User: Here is the target, a DUF35 domain-containing protein from Leptolyngbya sp. FACHB-36: MTEICPPSSFPNHRYDFGDSVVAVPISEGGTVEAIWHHDDHWRYHLRGLKQCSACWWCEDQLKPACPRCFAPWNSIAPCGSCGLSPDDLP

And here is the starting nanobody: EVQLVESGGGLVQPGGSLRLSCAASGFTFRDYHMAWFRQAPGKEREFVAESDSRGRVAYGASVVGRFTMSRDDSKNTVYLQMNSLRAEDTAVYYCAAKESYGYGFGPKYWGQGTLVTVSS

Co-folded model of the target and the binder:
């Protein structure tokens, strides 16, 4: 049952193409390369993962990440791991 | 024995088109999501497209608008129509079968791949 994603409404997806996120179940960061609203929830494919590189992820399995080091980061304050400032984002 | 056999790869000029096929056997085809992935030399494997059992398709950002995936359950076959091909589309293209209900799990079955080369 933990493999079933919570419902989320179309068209409001939390993450966009190119966003850096952490796949929490495997503690790895990647970049969003595909987005699909399927079975009443958003699912995401990530590029750059070492584990499960060809997997879909639910929205609630992901958290925002620093685009430089992939540490968990909400882009409000400088990244606590690598110091990347929100003002330096492309 | 499960088999996914890709075909249709070849050499094509930029702006050209190719159609790939993947014939499946050894499993209940209609119950699986079918997918295409690609991998260029020296690069990470990239998601191309995935079709659910009803024929709805998601595309990767790099190919949306140019590639079209379809499936024919009567022939246990999926297709990838590739239009407006670019040099960066050069890769080995892999067919894969994914269980429709698994999240955080990769494809259960992979094909051997078919080479597409886009070169002027």

Where do they meet?

Model: The site spans target strands bearing Glu33, Trp36, His38, Arg43 and His45, and nearby loops, including Cys52 to Trp56. The binder meets it with its framework and all three CDR loops. Numbering runs sequentially along each chain, without an antibody scheme. Every structure and binding effect here is computed, and none is measured.

User: Each step alters the baseline, the best design so far. Does binding get worse or better with K98W and Y103D?

Model: Worse, most likely. In the baseline's CDR3, Lys98 grazes target Ala54 and Trp56, while Tyr103 rests against target Cys5, His41 and Arg43, hydrogen-bonding to the arginine. The variant cannot be placed reliably, so either the added bulk or the lost ring could be responsible.

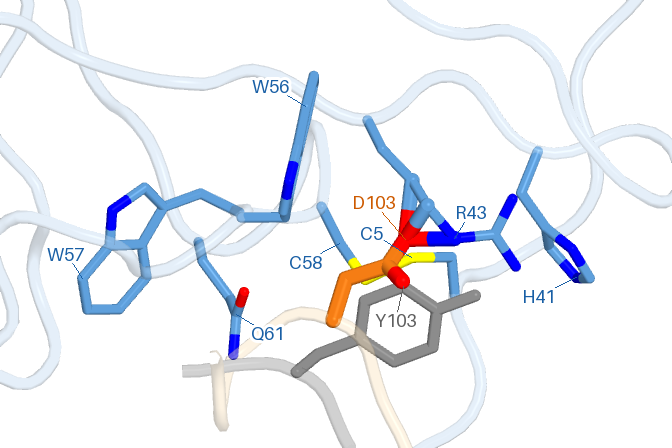
Y103D near target Cys5, His41 and Arg43, with the old side chain gray, the new one orange and target residues blue. Dashes in these pictures mark polar contacts in a single prediction; some don't hold up in repeat predictions, and the text doesn't count them.

User: Does binding survive Y101S and G106E intact?

Model: Yes, and it is predicted to improve. In CDR3, Tyr101 has no steady contact, and serine only brushes target His38 and Arg43. Gly106 hardly reaches the target, whereas glutamate hydrogen-bonds to the backbone of target Cys52, Ser53 and Ala54. A carboxylate suits a loop's exposed amides, which may explain the gain, though neither swap is tested alone. Both enter the baseline.

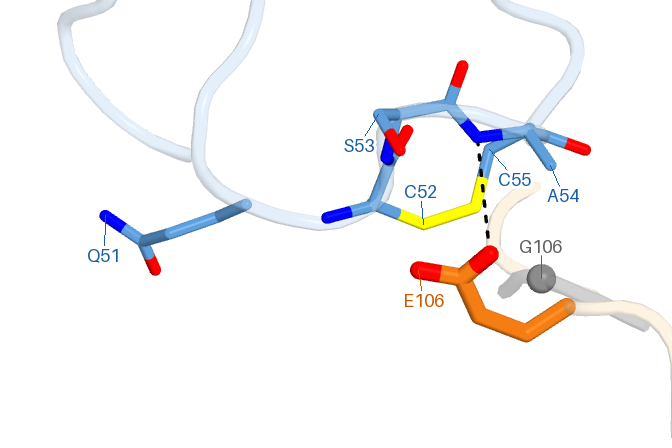
G106E beside target Cys52, Ser53, Ala54 and Cys55.

User: How would D52Q and Y103N change the interaction?

Model: They would weaken it greatly, by prediction. Binder Asp52, in CDR2, lies against target Trp36 and hydrogen-bonds to His38, while binder Tyr103 now leans on target Arg43 and Trp57. Both contact points change together and no dependable pose emerges, so the baseline stays.

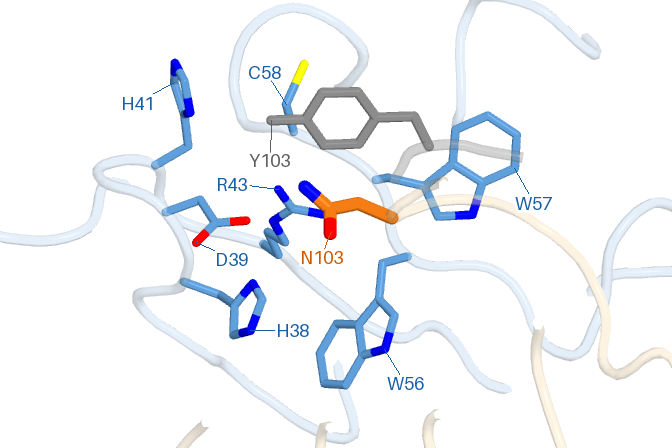
Y103N overlaid on the baseline pose, near target Arg43, Trp56 and Trp57.

User: Does the variant with R56N and Y103L lose affinity?

Model: No, it gains predicted affinity. CDR2's Arg56 gives up a salt bridge with target Asp39, and asparagine only skims target Trp36. Binder Leu103, however, nestles among target Cys5, Arg43, Trp56 and Cys58. A branched hydrophobic chain may fit this largely nonpolar patch better than tyrosine, although the credit belongs to the pair. Both carry forward.

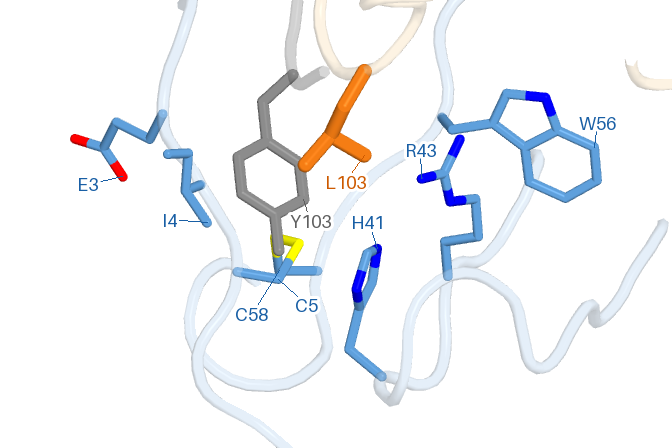
Y103L among target Cys5, Arg43, Trp56 and Cys58.

User: Is binding lower or higher after D52N and V57I?

Model: Lower, in the model. Binder Asn52 still touches target Trp36 but loses aspartate's contact and hydrogen bond with His38. Binder residue 57 only grazes that tryptophan, whether valine or isoleucine. Since asparagine keeps aspartate's shape, the missing charge is a plausible cause. Binder Phe47 also loses its backbone bond to target Glu33.

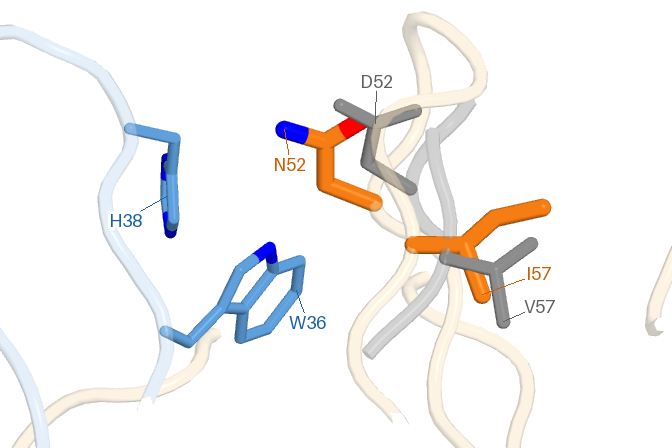
D52N and V57I near target Trp36 and His38.

User: Categorise D52M with A58F: affinity-enhancing, affinity-reducing or affinity-neutral.

Model: Strongly affinity-reducing, as predicted. Binder Ala58, in CDR2, sits against target Trp36 and Trp56, where a phenyl ring may not fit. Methionine also lacks the carboxylate that binder Asp52 offers target His38. Without a reliable pose, both explanations remain inferences.

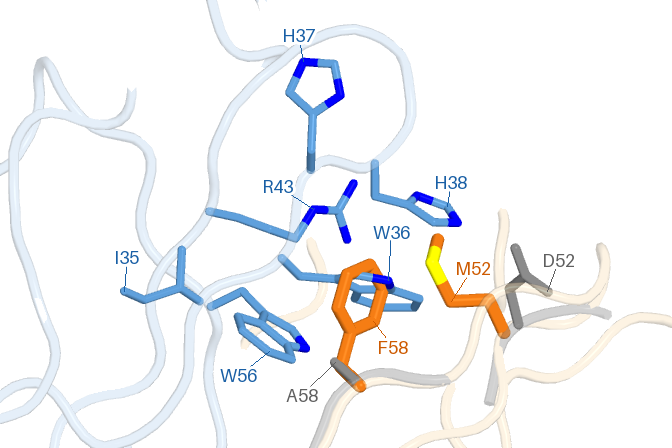
A58F and D52M overlaid on the baseline pose, near target Trp36, His38 and Trp56.

User: Does binding get worse or better with Y59V and G104D?

Model: Most likely neither. Binder residue 59 only brushes the strand around target Ala34, and binder residue 104 only skims target Cys55 and Trp56, before and after. Elsewhere, binder Leu103 gains a backbone bond to target Trp56 while Phe47 loses its bond to target Glu33. The baseline is kept.

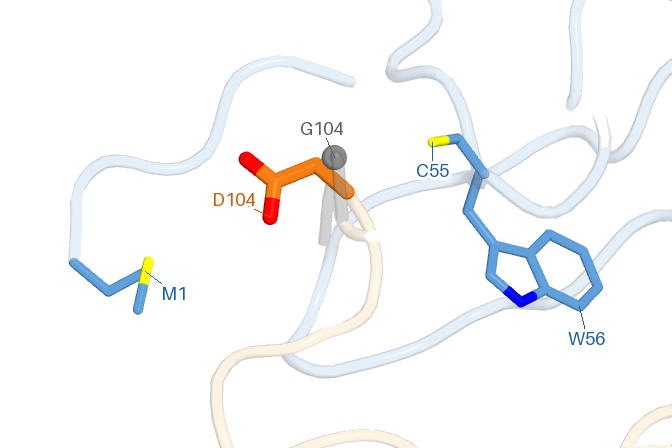
G104D near target Met1, Cys55 and Trp56.

User: Does binding survive N56V and A58L intact?

Model: No, it is expected to weaken sharply, and the model finds no convincing placement. Binder Asn56 has little contact to lose, whereas leucine adds bulk where binder Ala58 meets target Trp36 and Trp56. Crowding there is my suspicion, though the valine cannot be cleared.

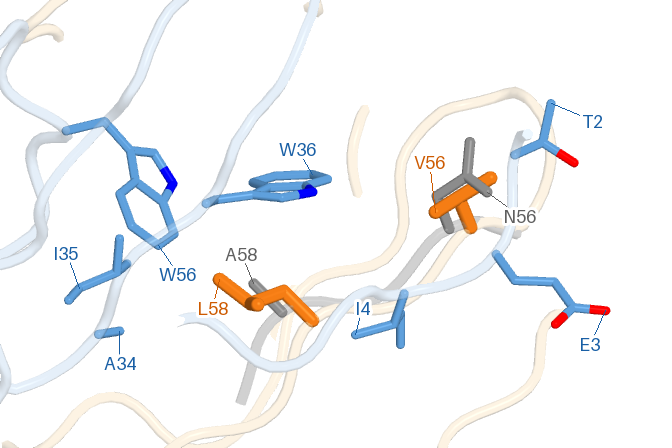
A58L and N56V near target Ala34, Trp36 and Trp56.

User: How would Y59A and L103I change the interaction?

Model: They likely wouldn't change it. Binder Ile103 keeps leucine's contacts with target Cys5, Arg43, Trp56 and Cys58 and also reaches Glu3, so the patch seems to accept either shape. Binder Ala59, like the tyrosine, scarcely meets target Ala34. Neither swap is adopted.

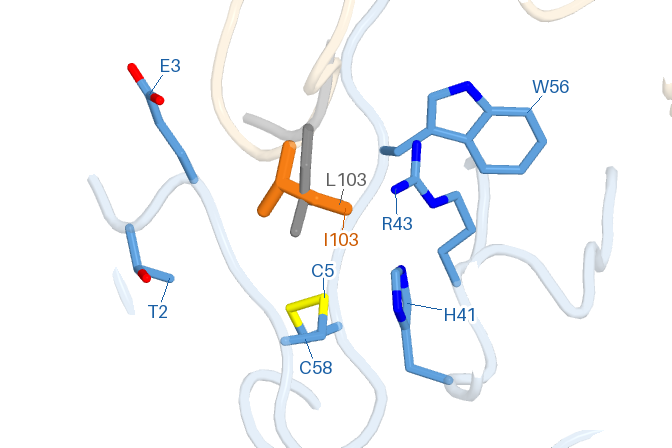
L103I among target Glu3, Cys5, Arg43, Trp56 and Cys58.

User: Does the variant with H33Y and E50P lose affinity?

Model: Yes, much of its predicted affinity is lost, with no trustworthy pose. CDR1's His33 rests on target Trp36. CDR2's Glu50 touches both target Trp36 and Trp56 and hydrogen-bonds to the latter. Proline cannot supply that side-chain bond and may distort the strand, while tyrosine may crowd Trp36.

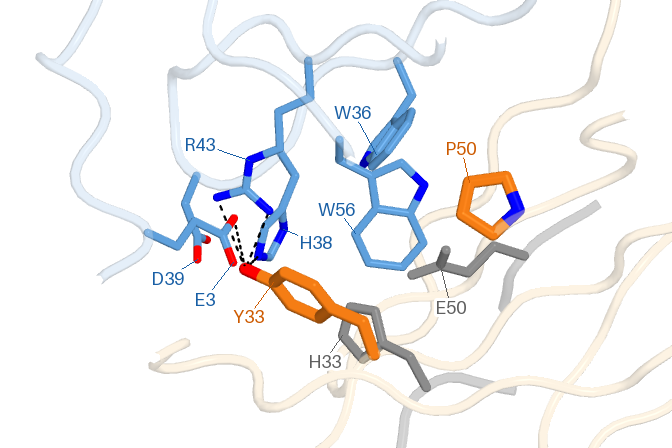
H33Y and E50P near target Trp36, His38 and Trp56.

User: Is binding lower or higher after D52S and E106Y?

Model: Far lower, by prediction. These swaps remove the binder carboxylates that bond to target His38 and to the backbone of target Cys52 to Ala54. Serine is short, and tyrosine's hydroxyl is a poor stand-in for a charged acceptor. With no settled pose, their shares of the loss are unknown.

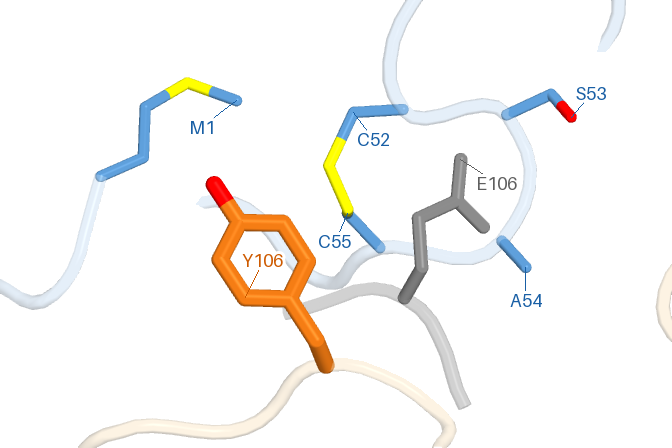
E106Y overlaid on the baseline pose, beside target Cys52, Ser53 and Ala54.

User: How would you categorise D52R with L103H?

Model: As strongly affinity-reducing in the model, which cannot place the variant with confidence. Arginine reverses the binder's charge beside target His38 and is much longer than aspartate. Histidine puts a polar ring where binder Leu103 meets target Cys5, Arg43, Trp56 and Cys58. Either could hurt.

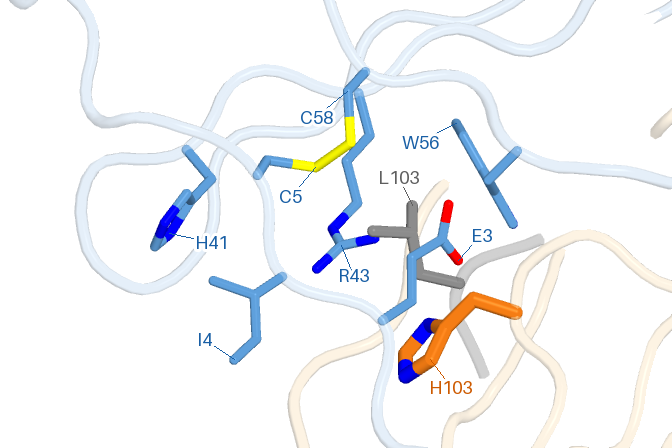
L103H near target Cys5, Arg43, Trp56 and Cys58.

User: Does binding get worse or better with E50R alone?

Model: Much worse, most likely, and here a single swap is responsible. Binder Glu50 probably accepts its hydrogen bond from the ring NH of target Trp56. Arginine is a donor and may be too long for the space beside target Trp36. No reliable pose remains to check this against.

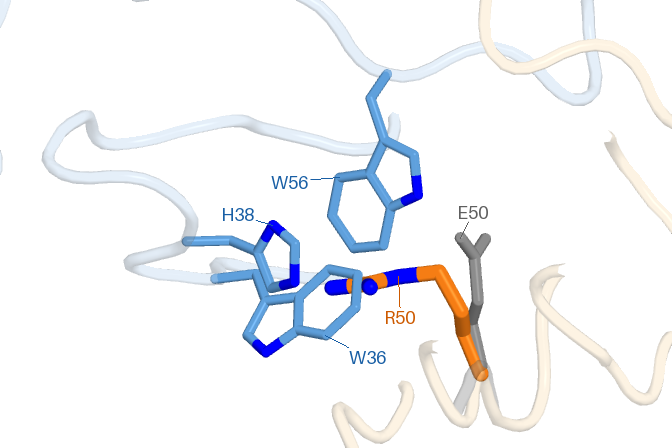
E50R overlaid on the baseline pose, near target Trp36, His38 and Trp56.

User: Does binding survive D52Q and G104D intact?

Model: No, predicted binding falls steeply. Binder Gln52 keeps a hydrogen bond to target His38 but loses aspartate's contact with Trp36. Binder Asp104, like glycine, only grazes the target, and it was tolerated alongside Y59V, which points to the glutamine. Bonding to His38 is apparently not enough without aspartate's charge or short reach.

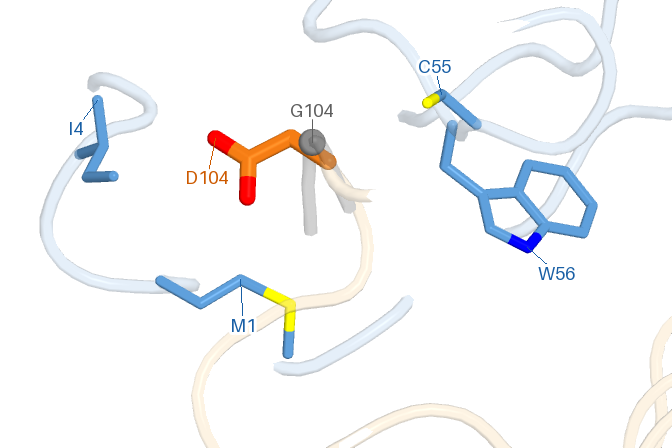
G104D near target Met1, Ile4, Cys55 and Trp56.

User: How would E50T and G104S change the interaction?

Model: They are expected to weaken it greatly, leaving the pose uncertain. Binder position 104 has little contact and has already tolerated aspartate, so threonine is the likelier cause. It is uncharged and probably too short to reproduce binder Glu50's bond to target Trp56.

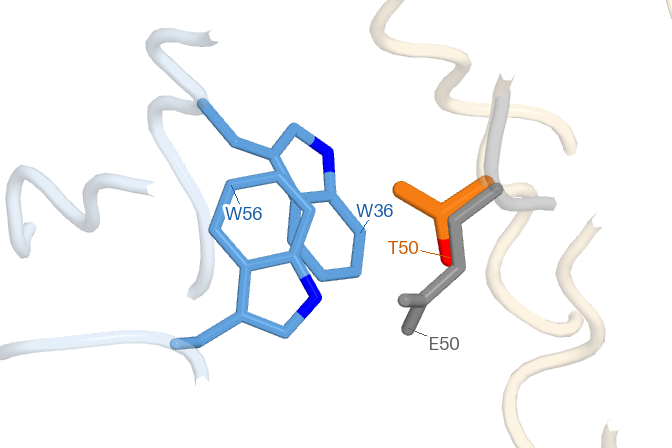
E50T near target Trp36 and Trp56.

User: Does the K98R variant lose affinity?

Model: No, it gains affinity in the prediction and becomes the baseline. Lysine and arginine both hydrogen-bond to the backbone of target Ala54, so the visible changes lie elsewhere in CDR3. Leu103 leaves target Cys5 and forms a backbone bond with Trp56, Gly104's backbone bonds to target Glu3, and Glu106 settles against target Ala54. Arginine's broader head may help position the loop.

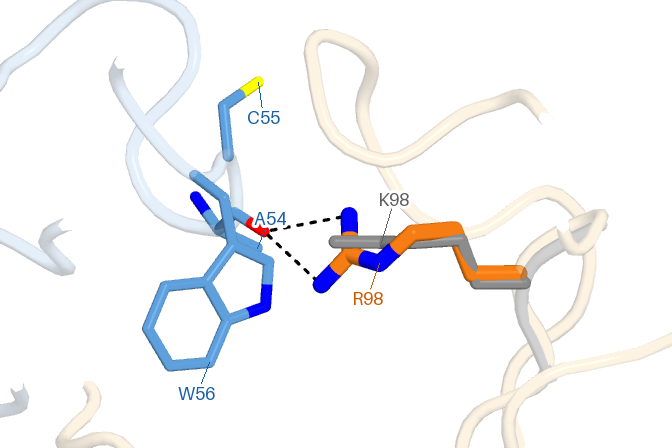
K98R beside target Ala54, Cys55 and Trp56.

User: Is binding lower or higher after A58P and L103Y?

Model: Lower, as modelled. Binder Pro58 keeps alanine's contacts with target Trp36 and Trp56, and binder Tyr103 adds hydrogen bonds to target His38 and Asp39. However, binder Gly104 loses its bond to target Glu3, and Glu106 its bond to target Ala54. Those losses or strain from proline might outweigh the additions, but the contacts don't settle it.

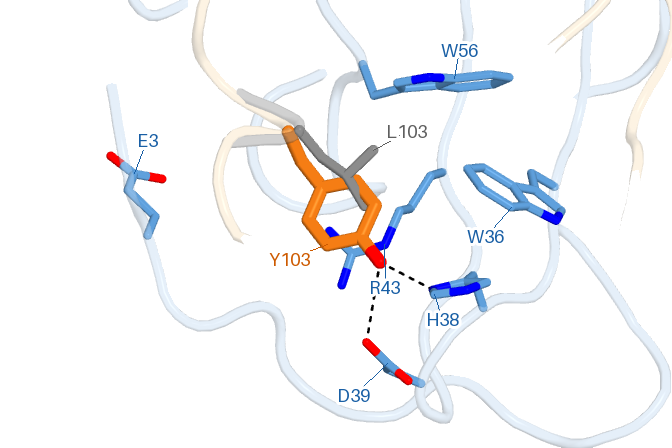
L103Y among target Trp36, His38, Asp39, Arg43 and Trp56.

User: How would you categorise N56S with L103F?

Model: As affinity-neutral, by prediction. Binder Ser56 hydrogen-bonds to target Trp36, which asparagine only skims. Binder Phe103 keeps leucine's contacts with target His38, Arg43 and Trp56 and also reaches Trp36. The loss of binder Gly104's bond to target Glu3 may offset these gains, and the baseline stands.

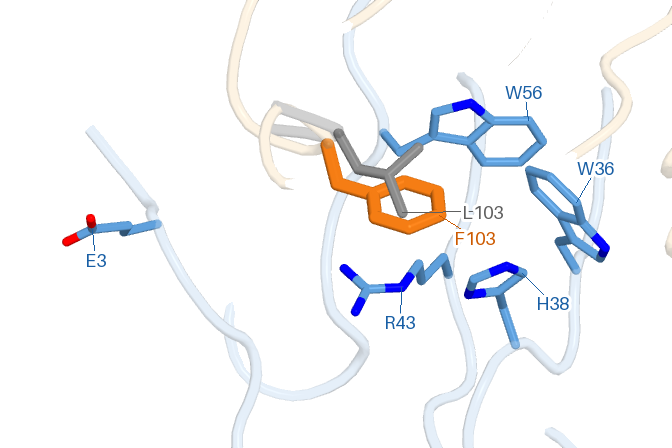
L103F among target Trp36, His38, Arg43 and Trp56.

User: Does binding get worse or better with L103M?

Model: Most likely neither, so leucine stays. Binder Met103 retains its contacts, adds one with target Trp36 and bonds through its backbone to target Glu3. This position seems to accept various hydrophobic shapes without rewarding extra reach.

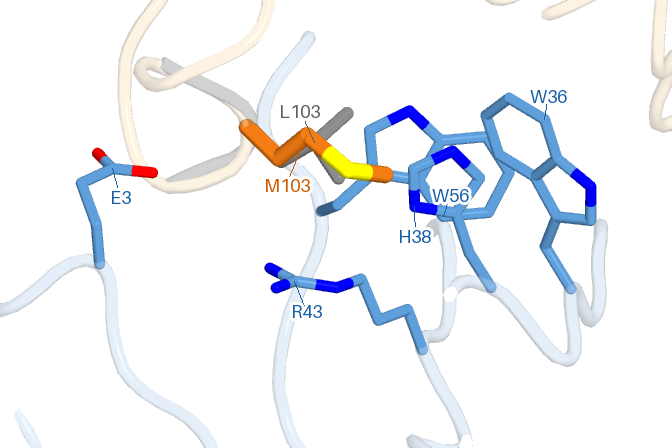
L103M among target Glu3, Trp36, His38, Arg43 and Trp56.

User: Which design is best overall?

Model: The one carrying R56N, K98R, Y101S, Y103L and G106E: EVQLVESGGGLVQPGGSLRLSCAASGFTFRDYHMAWFRQAPGKEREFVAESDSRGNVAYGASVVGRFTMSRDDSKNTVYLQMNSLRAEDTAVYYCAARESSGLGFEPKYWGQGTLVTVSS

It is predicted to bind far better than the start, with moderate confidence in the modelled interface.

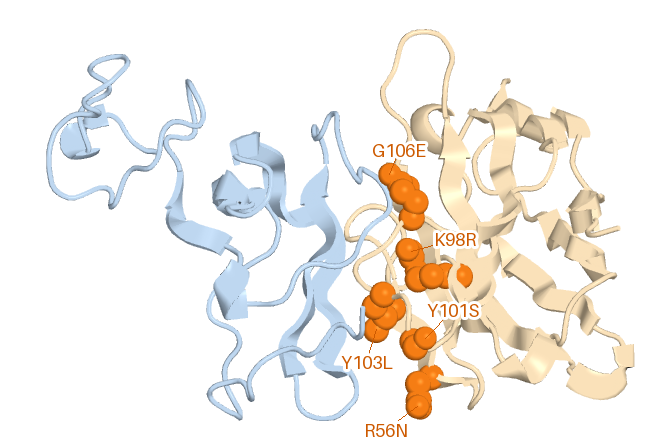
The final complex, with the target pale blue, the binder pale orange and side chains that differ from the start as orange spheres.

User: What does this target want from a binder?

Model: The predictions favor a close fit around target Trp36, His38 and Trp56, with glutamate at binder position 50, aspartate at 52 and a small alanine at 58. Every variant that alters one of these fares worse, though only E50R is tested alone.

In CDR3, they favor arginine at 98 and glutamate at 106, both bonding to the backbone of the target's Cys52 to Ala54 stretch. Position 103 suits a hydrophobic side chain, with isoleucine, phenylalanine and methionine appearing comparable to leucine. Binder positions 59 and 104 look more forgiving.

Binder His33 against target Trp36, and framework Phe37, Phe47 and Ala61 around target His45 and Glu33, also support the modelled interface. His33 changes only within a pair and the others never do, so their preferences remain open.

The predictions argue against replacing the acids at binder 50 and 52, adding bulk at 58 or putting small polar residues at 103. Extra contacts alone are no assurance of better predicted binding.